Biochemist: The target is a thioredoxin family protein from Rhodococcus: MTPDEFTQREFTQRIIQSPRPSIVVFGITEERTTRDTVQAAREFATGTTYRVHVIDIGHSAELAEEFLIMASPTIVVIHQGTPVAQATGSQSVEEIARLTAGAAQ

The starting nanobody, numbered sequentially along its chain, is: QVQLQESGGGLVQPGGSLRLSCAASGSDISIYWMGWYRQAPGKQREPVAISLTDGSTEYAEPVKGRFTISRDNAQNKVYLQMNSLKPEDTAVYYCWLLNLRRVSASWGQGTQVTVSS

Modelled complex:
């Protein structure tokens, strides 16, 4: 399912309140760079405890403004209510792995 | 950097009430998501109550109907009113602040709540 809108409440319920770590991809979902990054995140997350969330910044403008998202895609890694890493621009599976590994430190 | 300091913890009998307070300094809390987490011995820290910038609140299922989060933006404080306390509410309670623009979180030092006869 492609989320039509991601509110502060949904972000809280699905991501902040989750006991599992999250990889959140903000972006314009029609863009190839965003789609490639989402696929890379999902490939990385396979077999891990990570959950991947995709937030279309056009359909979730309020949340994107709250996060001051300035680039598509922007990736945020969240552990137990704490953002622990972020990156801008398209990411490969290997780059996501490094991003999450640095966050564990 | 925002600094958070909790107070109001203590020992209380089952069925009792406590009010936790979190004083913030270094920034105006009106622009942040704020809340309370708790950690019982041997368990992972878990969210309890969250106050969002749009005025809405979210609660963990075990505390719904018993706990209420509120803000006093003028005093730069957040509160957790805890009613009908149970032994399973025993934990260290942490004030939490999420700065969405910096993609960062701040944590208080914690205040102990013990519910025991």
């Amino acid at each position: 399912m492609t989320p039509d809108e991601f509110t502060q409440r949904e972000f809280t319920q699905r991501i902040i309140q989750s006991p599992r770590p999250s990889i959140v991809v903000f972006g314009i979902t029609e863009e190839r760079t965003t789609r490639d990054t989402v696929q890379a995140a999902r490939e990385f997350a396979t077999g891990t405890t990570y959950r991947v969330h995709v937030i279309d910044i056009g359909h979730s403008a309020e949340l994107a403004e709250e996060f001051l998202i300035m680039a598509s895609p922007t990736i945020v890694v969240i552990h137990q209510g704490t953002p622990v890493a972020q990156a801008t621009g398209s990411q490969s599976v290997e780059e996501i792995a490094r991003l999450t590994a640095g966050a564990a430190q | 950097q925002v600094q958070l300091q909790e107070s109001g913890g203590g020992l209380v009998q089952p069925g009792g009430s406590l009010r936790l307070s979190c004083a913030a300094s270094g920034s105006d809390i009106s622009i942040y998501w704020m809340g309370w987490y708790r950690q019982a011995p041997g368990k992972q820290r878990e969210p309890v109550a969250i106050s969002l910038t749009d005025g809405s609140t979210e609660y963990a299922e075990p505390v719904k109907g018993r706990f209420t989060i509120s803000r006093d933006n003028a005093q730069n404080k957040v509160y957790l009113q805890m009613n009908s306390l149970k032994p399973e509410d025993t934990a260290v309670y942490y004030c939490w602040l999420l700065n969405l623009r910096r993609v960062s979180a701040s944590w208080g030092q914690g205040t102990q709540v013990t519910v025991s006869s």

Structural biologist: Every structure and binding effect we discuss is computed, not measured.

Biochemist: What does V103L do in the binder's CDR3?

Structural biologist: Predicted affinity increases. Val103 packs against the target's Val76, Pro83 and Gln86, and leucine keeps those neighbors while also reaching Phe67. The longer side chain probably fills this largely nonpolar patch better. This variant becomes the template, the design we build on and compare against.

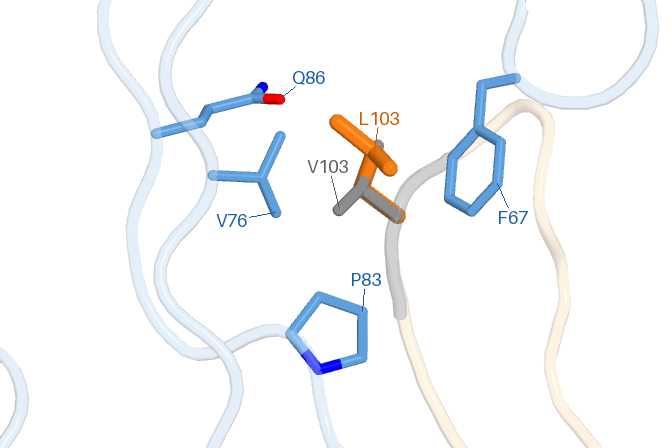
V103L beside target Phe67, Val76, Pro83 and Gln86, with the old side chain gray, the new one orange and target residues blue. In every panel, a dashed line is a polar contact in that particular model; the text goes by what most predictions agree on, which may be fewer bonds.

Biochemist: And T53K, in CDR2?

Structural biologist: It is predicted to be neutral. Thr53 hydrogen-bonds to the target's Gln8 and Glu66. Lysine forms a salt bridge with Glu66 but gives up the bonds to Gln8, as does the binder's Trp33. The trade seems to even out, and threonine stays.

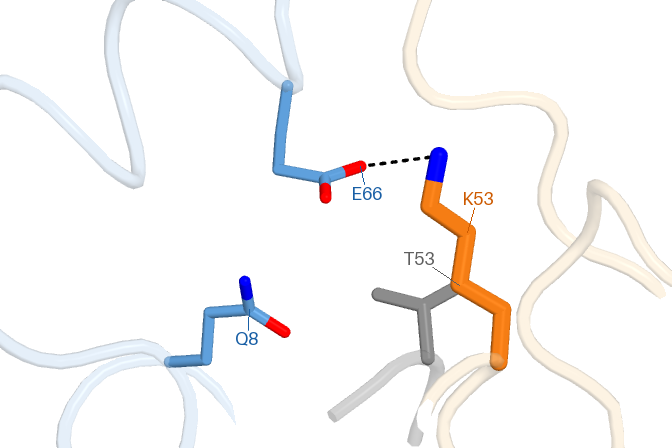
T53K with target Gln8 and Glu66.

Biochemist: What about D54Y+L103M, spanning CDR2 and CDR3?

Structural biologist: The pair is computed to be highly unfavorable, with no reliable bound arrangement. In the template, Asp54 rests against target Gln8 and Leu103 fills the patch by Phe67. A bulky ring or a more flexible methionine could disturb either site, but their effects can't be separated.

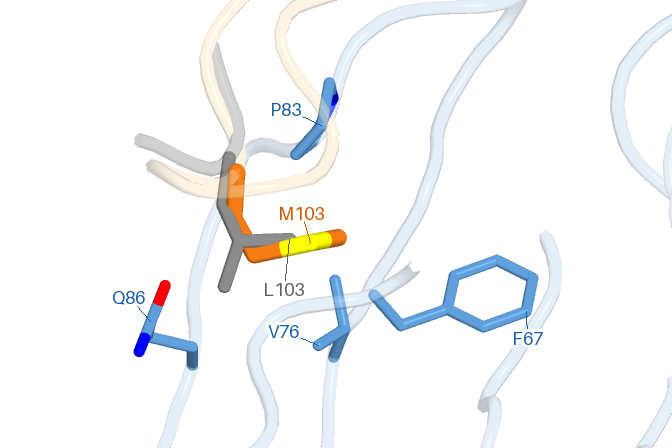
L103M with target Phe67, Val76, Pro83 and Gln86.

Biochemist: How does A105F fare, further along CDR3?

Structural biologist: The modelled interaction gets much weaker, and the nanobody can't be placed with confidence. Ala105 lies against Thr82 on a target strand, where there may be room for a methyl group but not a phenyl ring.

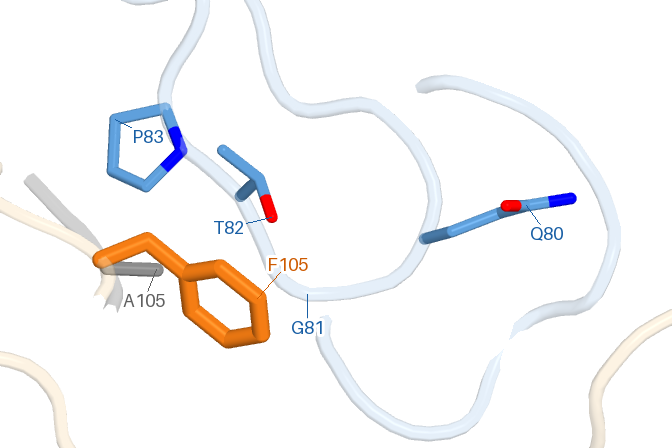
A105F laid onto the template's pose, with target Gln80, Gly81, Thr82 and Pro83.

Biochemist: Suppose we combine N99R+L103V in CDR3?

Structural biologist: Predicted affinity decreases sharply, leaving no dependable model of the complex. Asn99 has no steady target contact, while valine at 103 reverses the change that reached Phe67. The starting design does dock with valine, so I suspect the arginine, though it never appears alone.

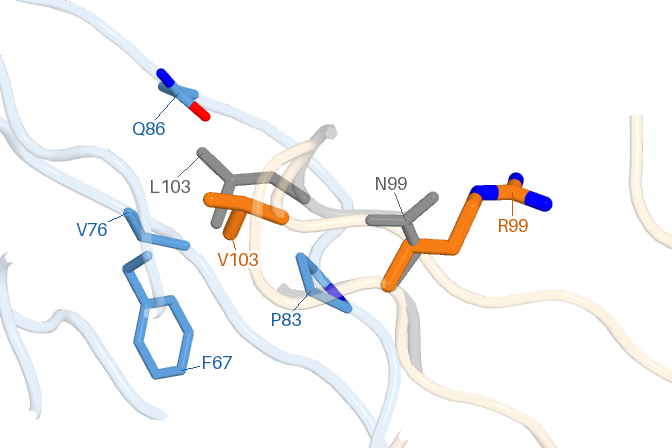
L103V+N99R, with target Phe67, Val76, Pro83 and Gln86.

Biochemist: What happens with I50R in CDR2?

Structural biologist: It is predicted to be strongly deleterious, and the binding mode becomes uncertain. The template's Ile50 packs against Thr12 and Ile16 on a target helix. Arginine would bring a long, charged side chain to a spot that appears to suit a compact hydrocarbon.

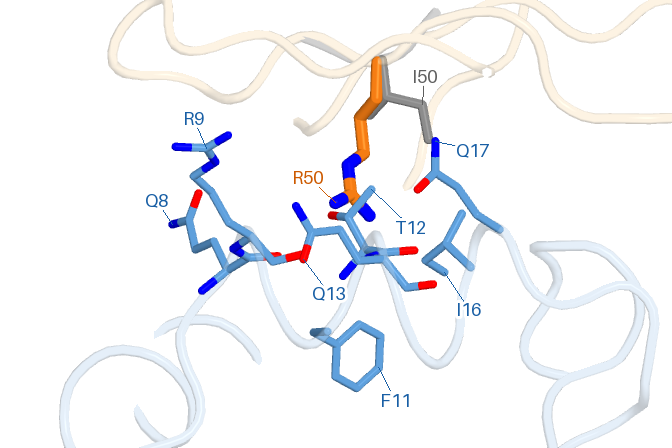
I50R laid onto the template's pose, with target Gln8, Arg9, Phe11, Thr12, Gln13, Ile16 and Gln17.

Biochemist: And S56N, in the same loop?

Structural biologist: The modelled interaction is essentially unchanged. Ser56 lies against target Arg9, which asparagine only grazes. The binder's Glu58 gains packing against that arginine while Leu52 loses it, so the contacts seem merely reshuffled. We keep serine.

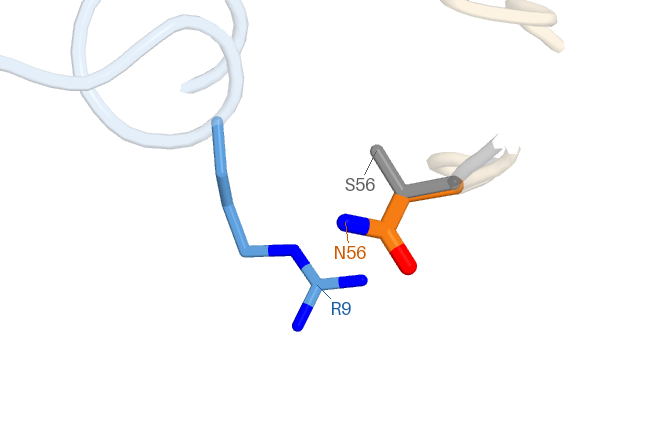
S56N with target Arg9.

Biochemist: Back in CDR3, what does L100F give?

Structural biologist: A steep decrease in predicted affinity, with no convincing docked structure. Leu100 nestles against the target's Glu66 and Phe67. Phenylalanine is also hydrophobic, but its broad, rigid ring may not fit where leucine does.

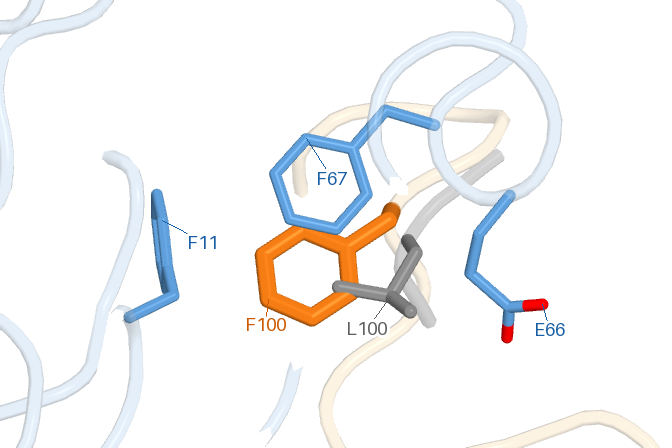
L100F with target Phe11, Glu66 and Phe67.

Biochemist: How about D54G+A105P?

Structural biologist: Together they are computed to be very unfavorable, and the complex no longer takes a clear shape. Glycine removes the side chain that meets target Gln8 and loosens CDR2. Proline constrains the CDR3 backbone where alanine meets target Thr82. Either or both could be responsible.

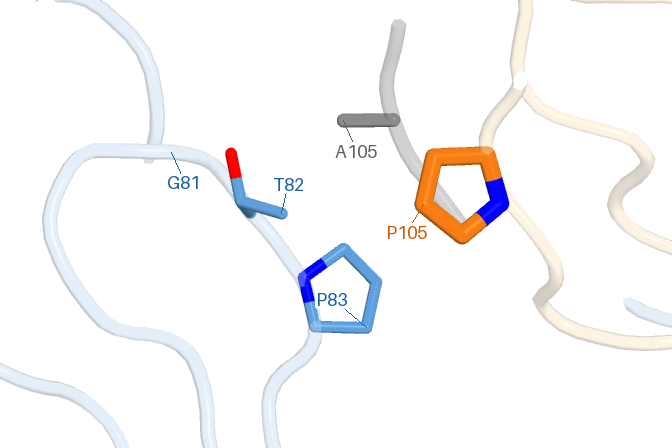
A105P with target Gly81, Thr82 and Pro83.

Biochemist: And N99R+L103I?

Structural biologist: The modelled interaction gets far weaker, with no trustworthy placement. Isoleucine branches closer to the backbone than leucine and may fit the target's Phe67 patch differently. Still, both variants with Arg99 fare this way, which adds to my suspicion of it without isolating it.

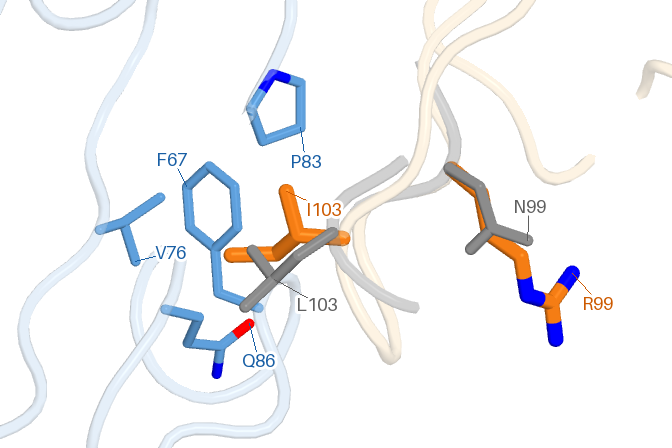
L103I+N99R, with target Phe67, Val76, Pro83 and Gln86.

Biochemist: What do T53V+E58D do to CDR2?

Structural biologist: They are predicted to be severely deleterious, and no well-defined complex emerges. Valine lacks the hydroxyl that Thr53 offers target Gln8 and Glu66. Glu58 forms a salt bridge with target Arg9 and a hydrogen bond with Gln13, which the shorter aspartate may struggle to reach. I can't apportion the loss between them.

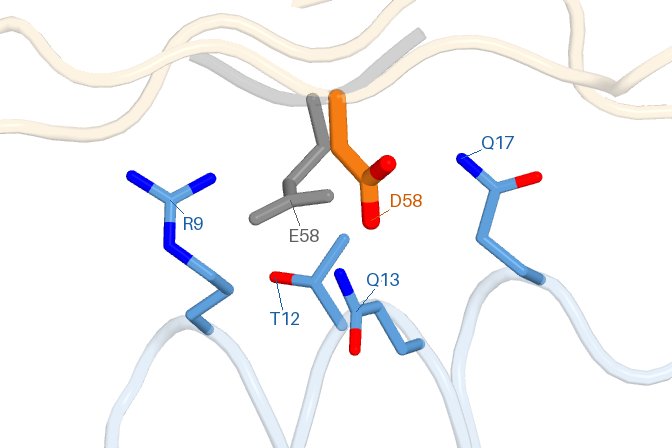
E58D with target Arg9, Thr12, Gln13 and Gln17.

Biochemist: What about D54Q on its own?

Structural biologist: Predicted affinity decreases. Aspartate packs against target Gln8, whereas glutamine only brushes Gln8, Glu62 and Glu65. The binder's Trp33 also loses its hydrogen bond to Gln8. The shorter residue may help keep that cluster organized, so it stays.

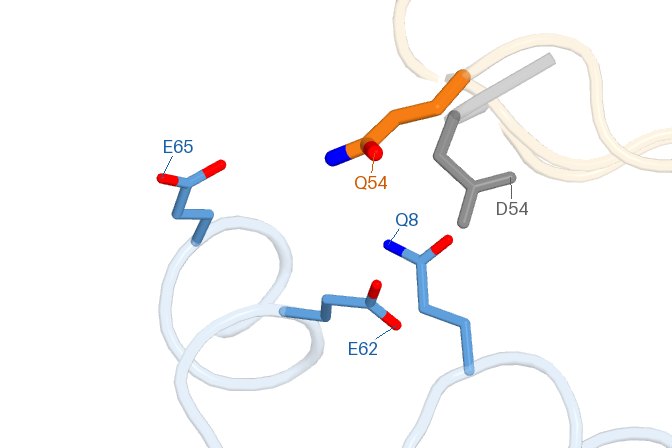
D54Q with target Gln8, Glu62 and Glu65.

Biochemist: And S56D?

Structural biologist: It is computed to be unfavorable. Aspartate turns serine's contact with target Arg9 into a salt bridge, but the binder loses Leu52's contact with Arg9, Asp54's with Gln8, and Trp107's hydrogen bond to Thr82. Arg9 already pairs with the binder's Glu58, so another acid may add too little to cover those losses.

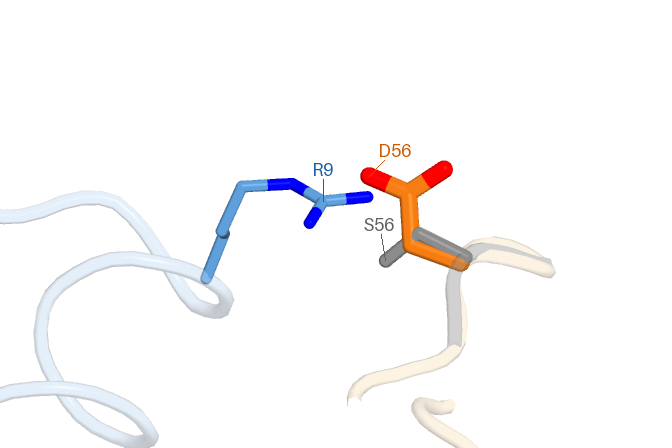
S56D with target Arg9.

Biochemist: Moving to CDR1, how does W33N do?

Structural biologist: The modelled interaction gets drastically weaker, and the nanobody's position is left unresolved. Trp33 hydrogen-bonds to target Gln8 and packs against Gln8, Phe11 and Leu63. Asparagine can form hydrogen bonds too, but presumably can't replace that broad aromatic surface.

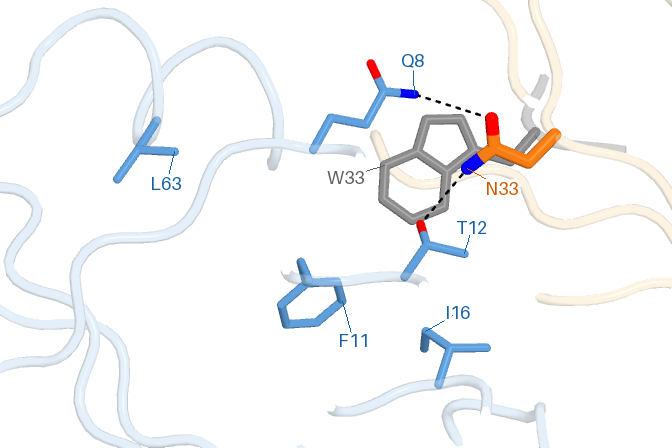
W33N with target Gln8, Phe11, Thr12, Ile16 and Leu63.

Biochemist: And its neighbor, Y32N?

Structural biologist: That substitution is predicted to be beneficial. Neither tyrosine nor asparagine touches the target consistently, and the binder actually loses Trp33's contact with Leu63 and Leu103's with Gln86. The contacts don't explain the gain, though loop shape might. Asn32 joins the template.

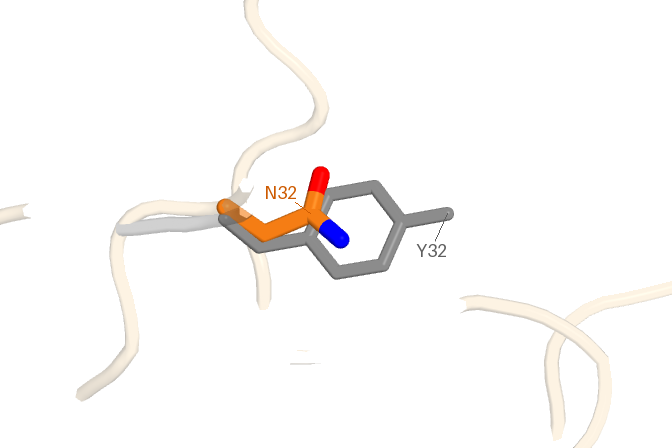
Y32N, with no target residue close enough to draw.

Biochemist: What comes of I31R+S104T, in CDR1 and CDR3?

Structural biologist: Predicted affinity increases. Position 31 has no steady target contact before or after, and threonine at 104 gives up serine's faint touch on target Pro83. Any benefit looks indirect, and I can't credit either substitution separately. Both are carried forward.

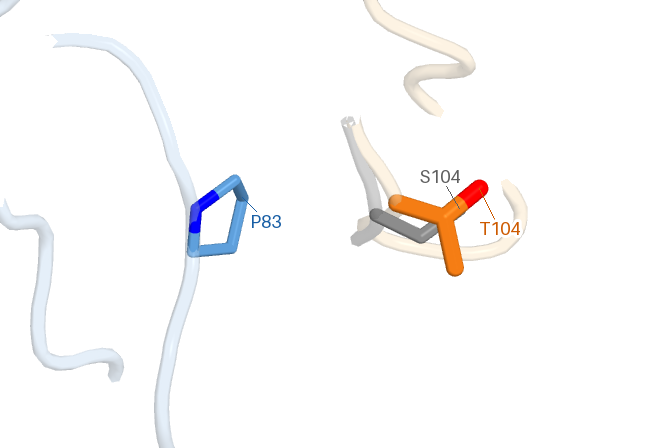
S104T with target Pro83.

Biochemist: How does A105G compare with that template?

Structural biologist: It is computed to be unfavorable. Without alanine's methyl group, the residue hardly meets target Thr82. The binder also loses Trp96's hydrogen bond to the Gly81 backbone and Gln44's packing on Gln80. Taken with the phenylalanine result, this suggests a close fit that wants a small side chain.

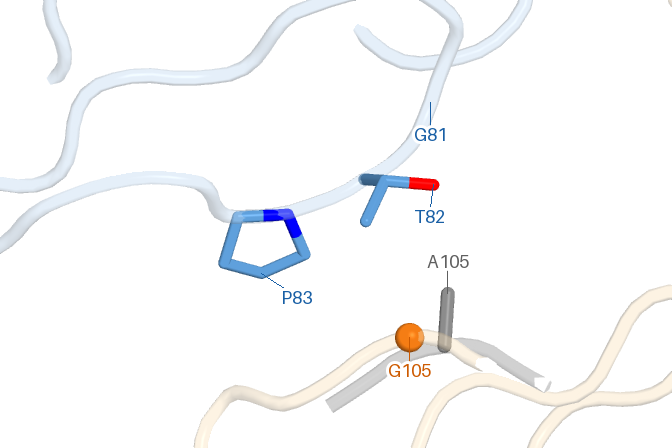
A105G with target Gly81, Thr82 and Pro83.

Biochemist: What about S56D+L98V?

Structural biologist: The modelled interaction gets weaker. Asp56 again pairs with target Arg9, while shortening Leu98 in CDR3 exchanges packing on Pro83 for a glancing contact with Gly81. The binder's Trp33 picks up Thr12 and Ile16, but Asp54 loses Gln8 and Glu58 loses Thr12. Since S56D alone is already predicted to be deleterious, valine's share is unclear. Neither is kept.

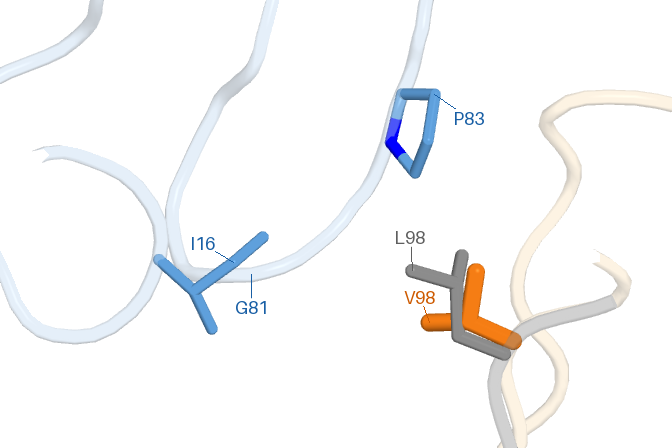
L98V with target Ile16, Gly81 and Pro83.

Biochemist: And N99H in CDR3?

Structural biologist: It is predicted to be beneficial and enters the template. Like asparagine, histidine makes no lasting target contact, so the interface offers no direct explanation. It might influence how the flanking Leu98 and Leu100 are presented.

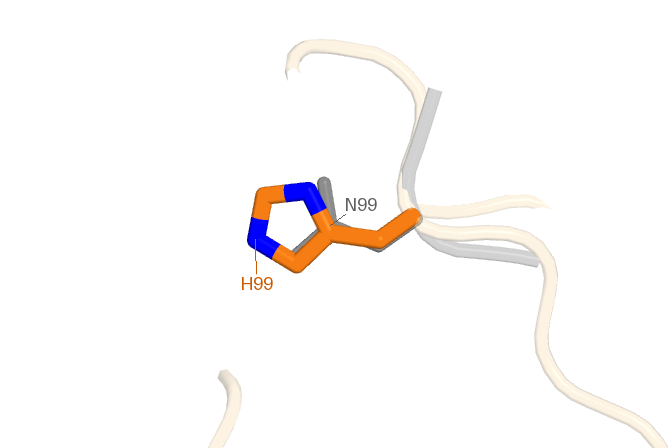
N99H, with no target residue close enough to draw.

Biochemist: Which design comes out best overall?

Structural biologist: The one carrying I31R+Y32N+N99H+V103L+S104T. Its predicted affinity is far higher than the starting design's, and its interface is modelled with confidence.

Its sequence is: QVQLQESGGGLVQPGGSLRLSCAASGSDISRNWMGWYRQAPGKQREPVAISLTDGSTEYAEPVKGRFTISRDNAQNKVYLQMNSLKPEDTAVYYCWLLHLRRLTASWGQGTQVTVSS

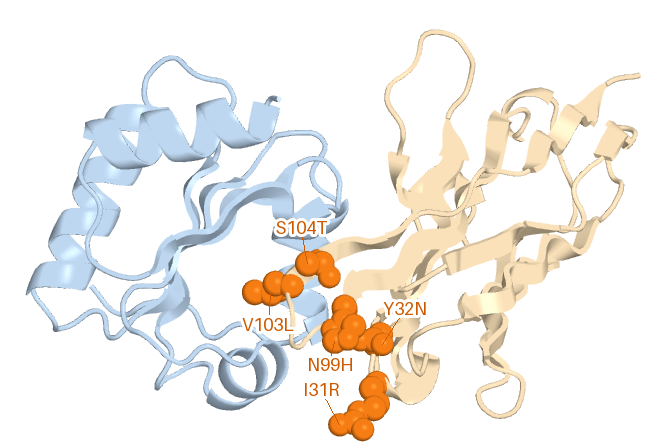
The final complex, with the target pale blue, the binder pale orange and side chains that differ from the start as orange spheres.

Biochemist: So what does this target want from a binder?

Structural biologist: The predictions favor close-fitting hydrophobic side chains supported by well-placed polar ones. Binder position 33 wants tryptophan, which in the final model covers target Phe11, Leu63 and Phe67 and bonds to Gln8. Leucines at 100 and 103 meet target Phe67, with Leu103 and Leu98 against Pro83. Isoleucine suits position 50 against target Thr12, and alanine suits 105 against Thr82.

On the polar side, the models favor keeping the binder's Thr53 and Asp54 around target Gln8, and Glu58 reaching Arg9 and Gln13. The binder's Trp96 and Trp107 hydrogen-bond to the target's Gly81 backbone and Thr82, though neither is varied here. Away from direct contact, the predictions prefer Asn32, His99 and the Arg31 and Thr104 pair, for reasons that remain unclear.

They argue against phenylalanine at binder positions 100 or 105, glycine at 105, arginine at 50 and possibly 99, asparagine at 33, and glutamine at 54. They also give no reward for extra salt bridges that come at the expense of existing contacts, as with lysine at 53 or aspartate at 56.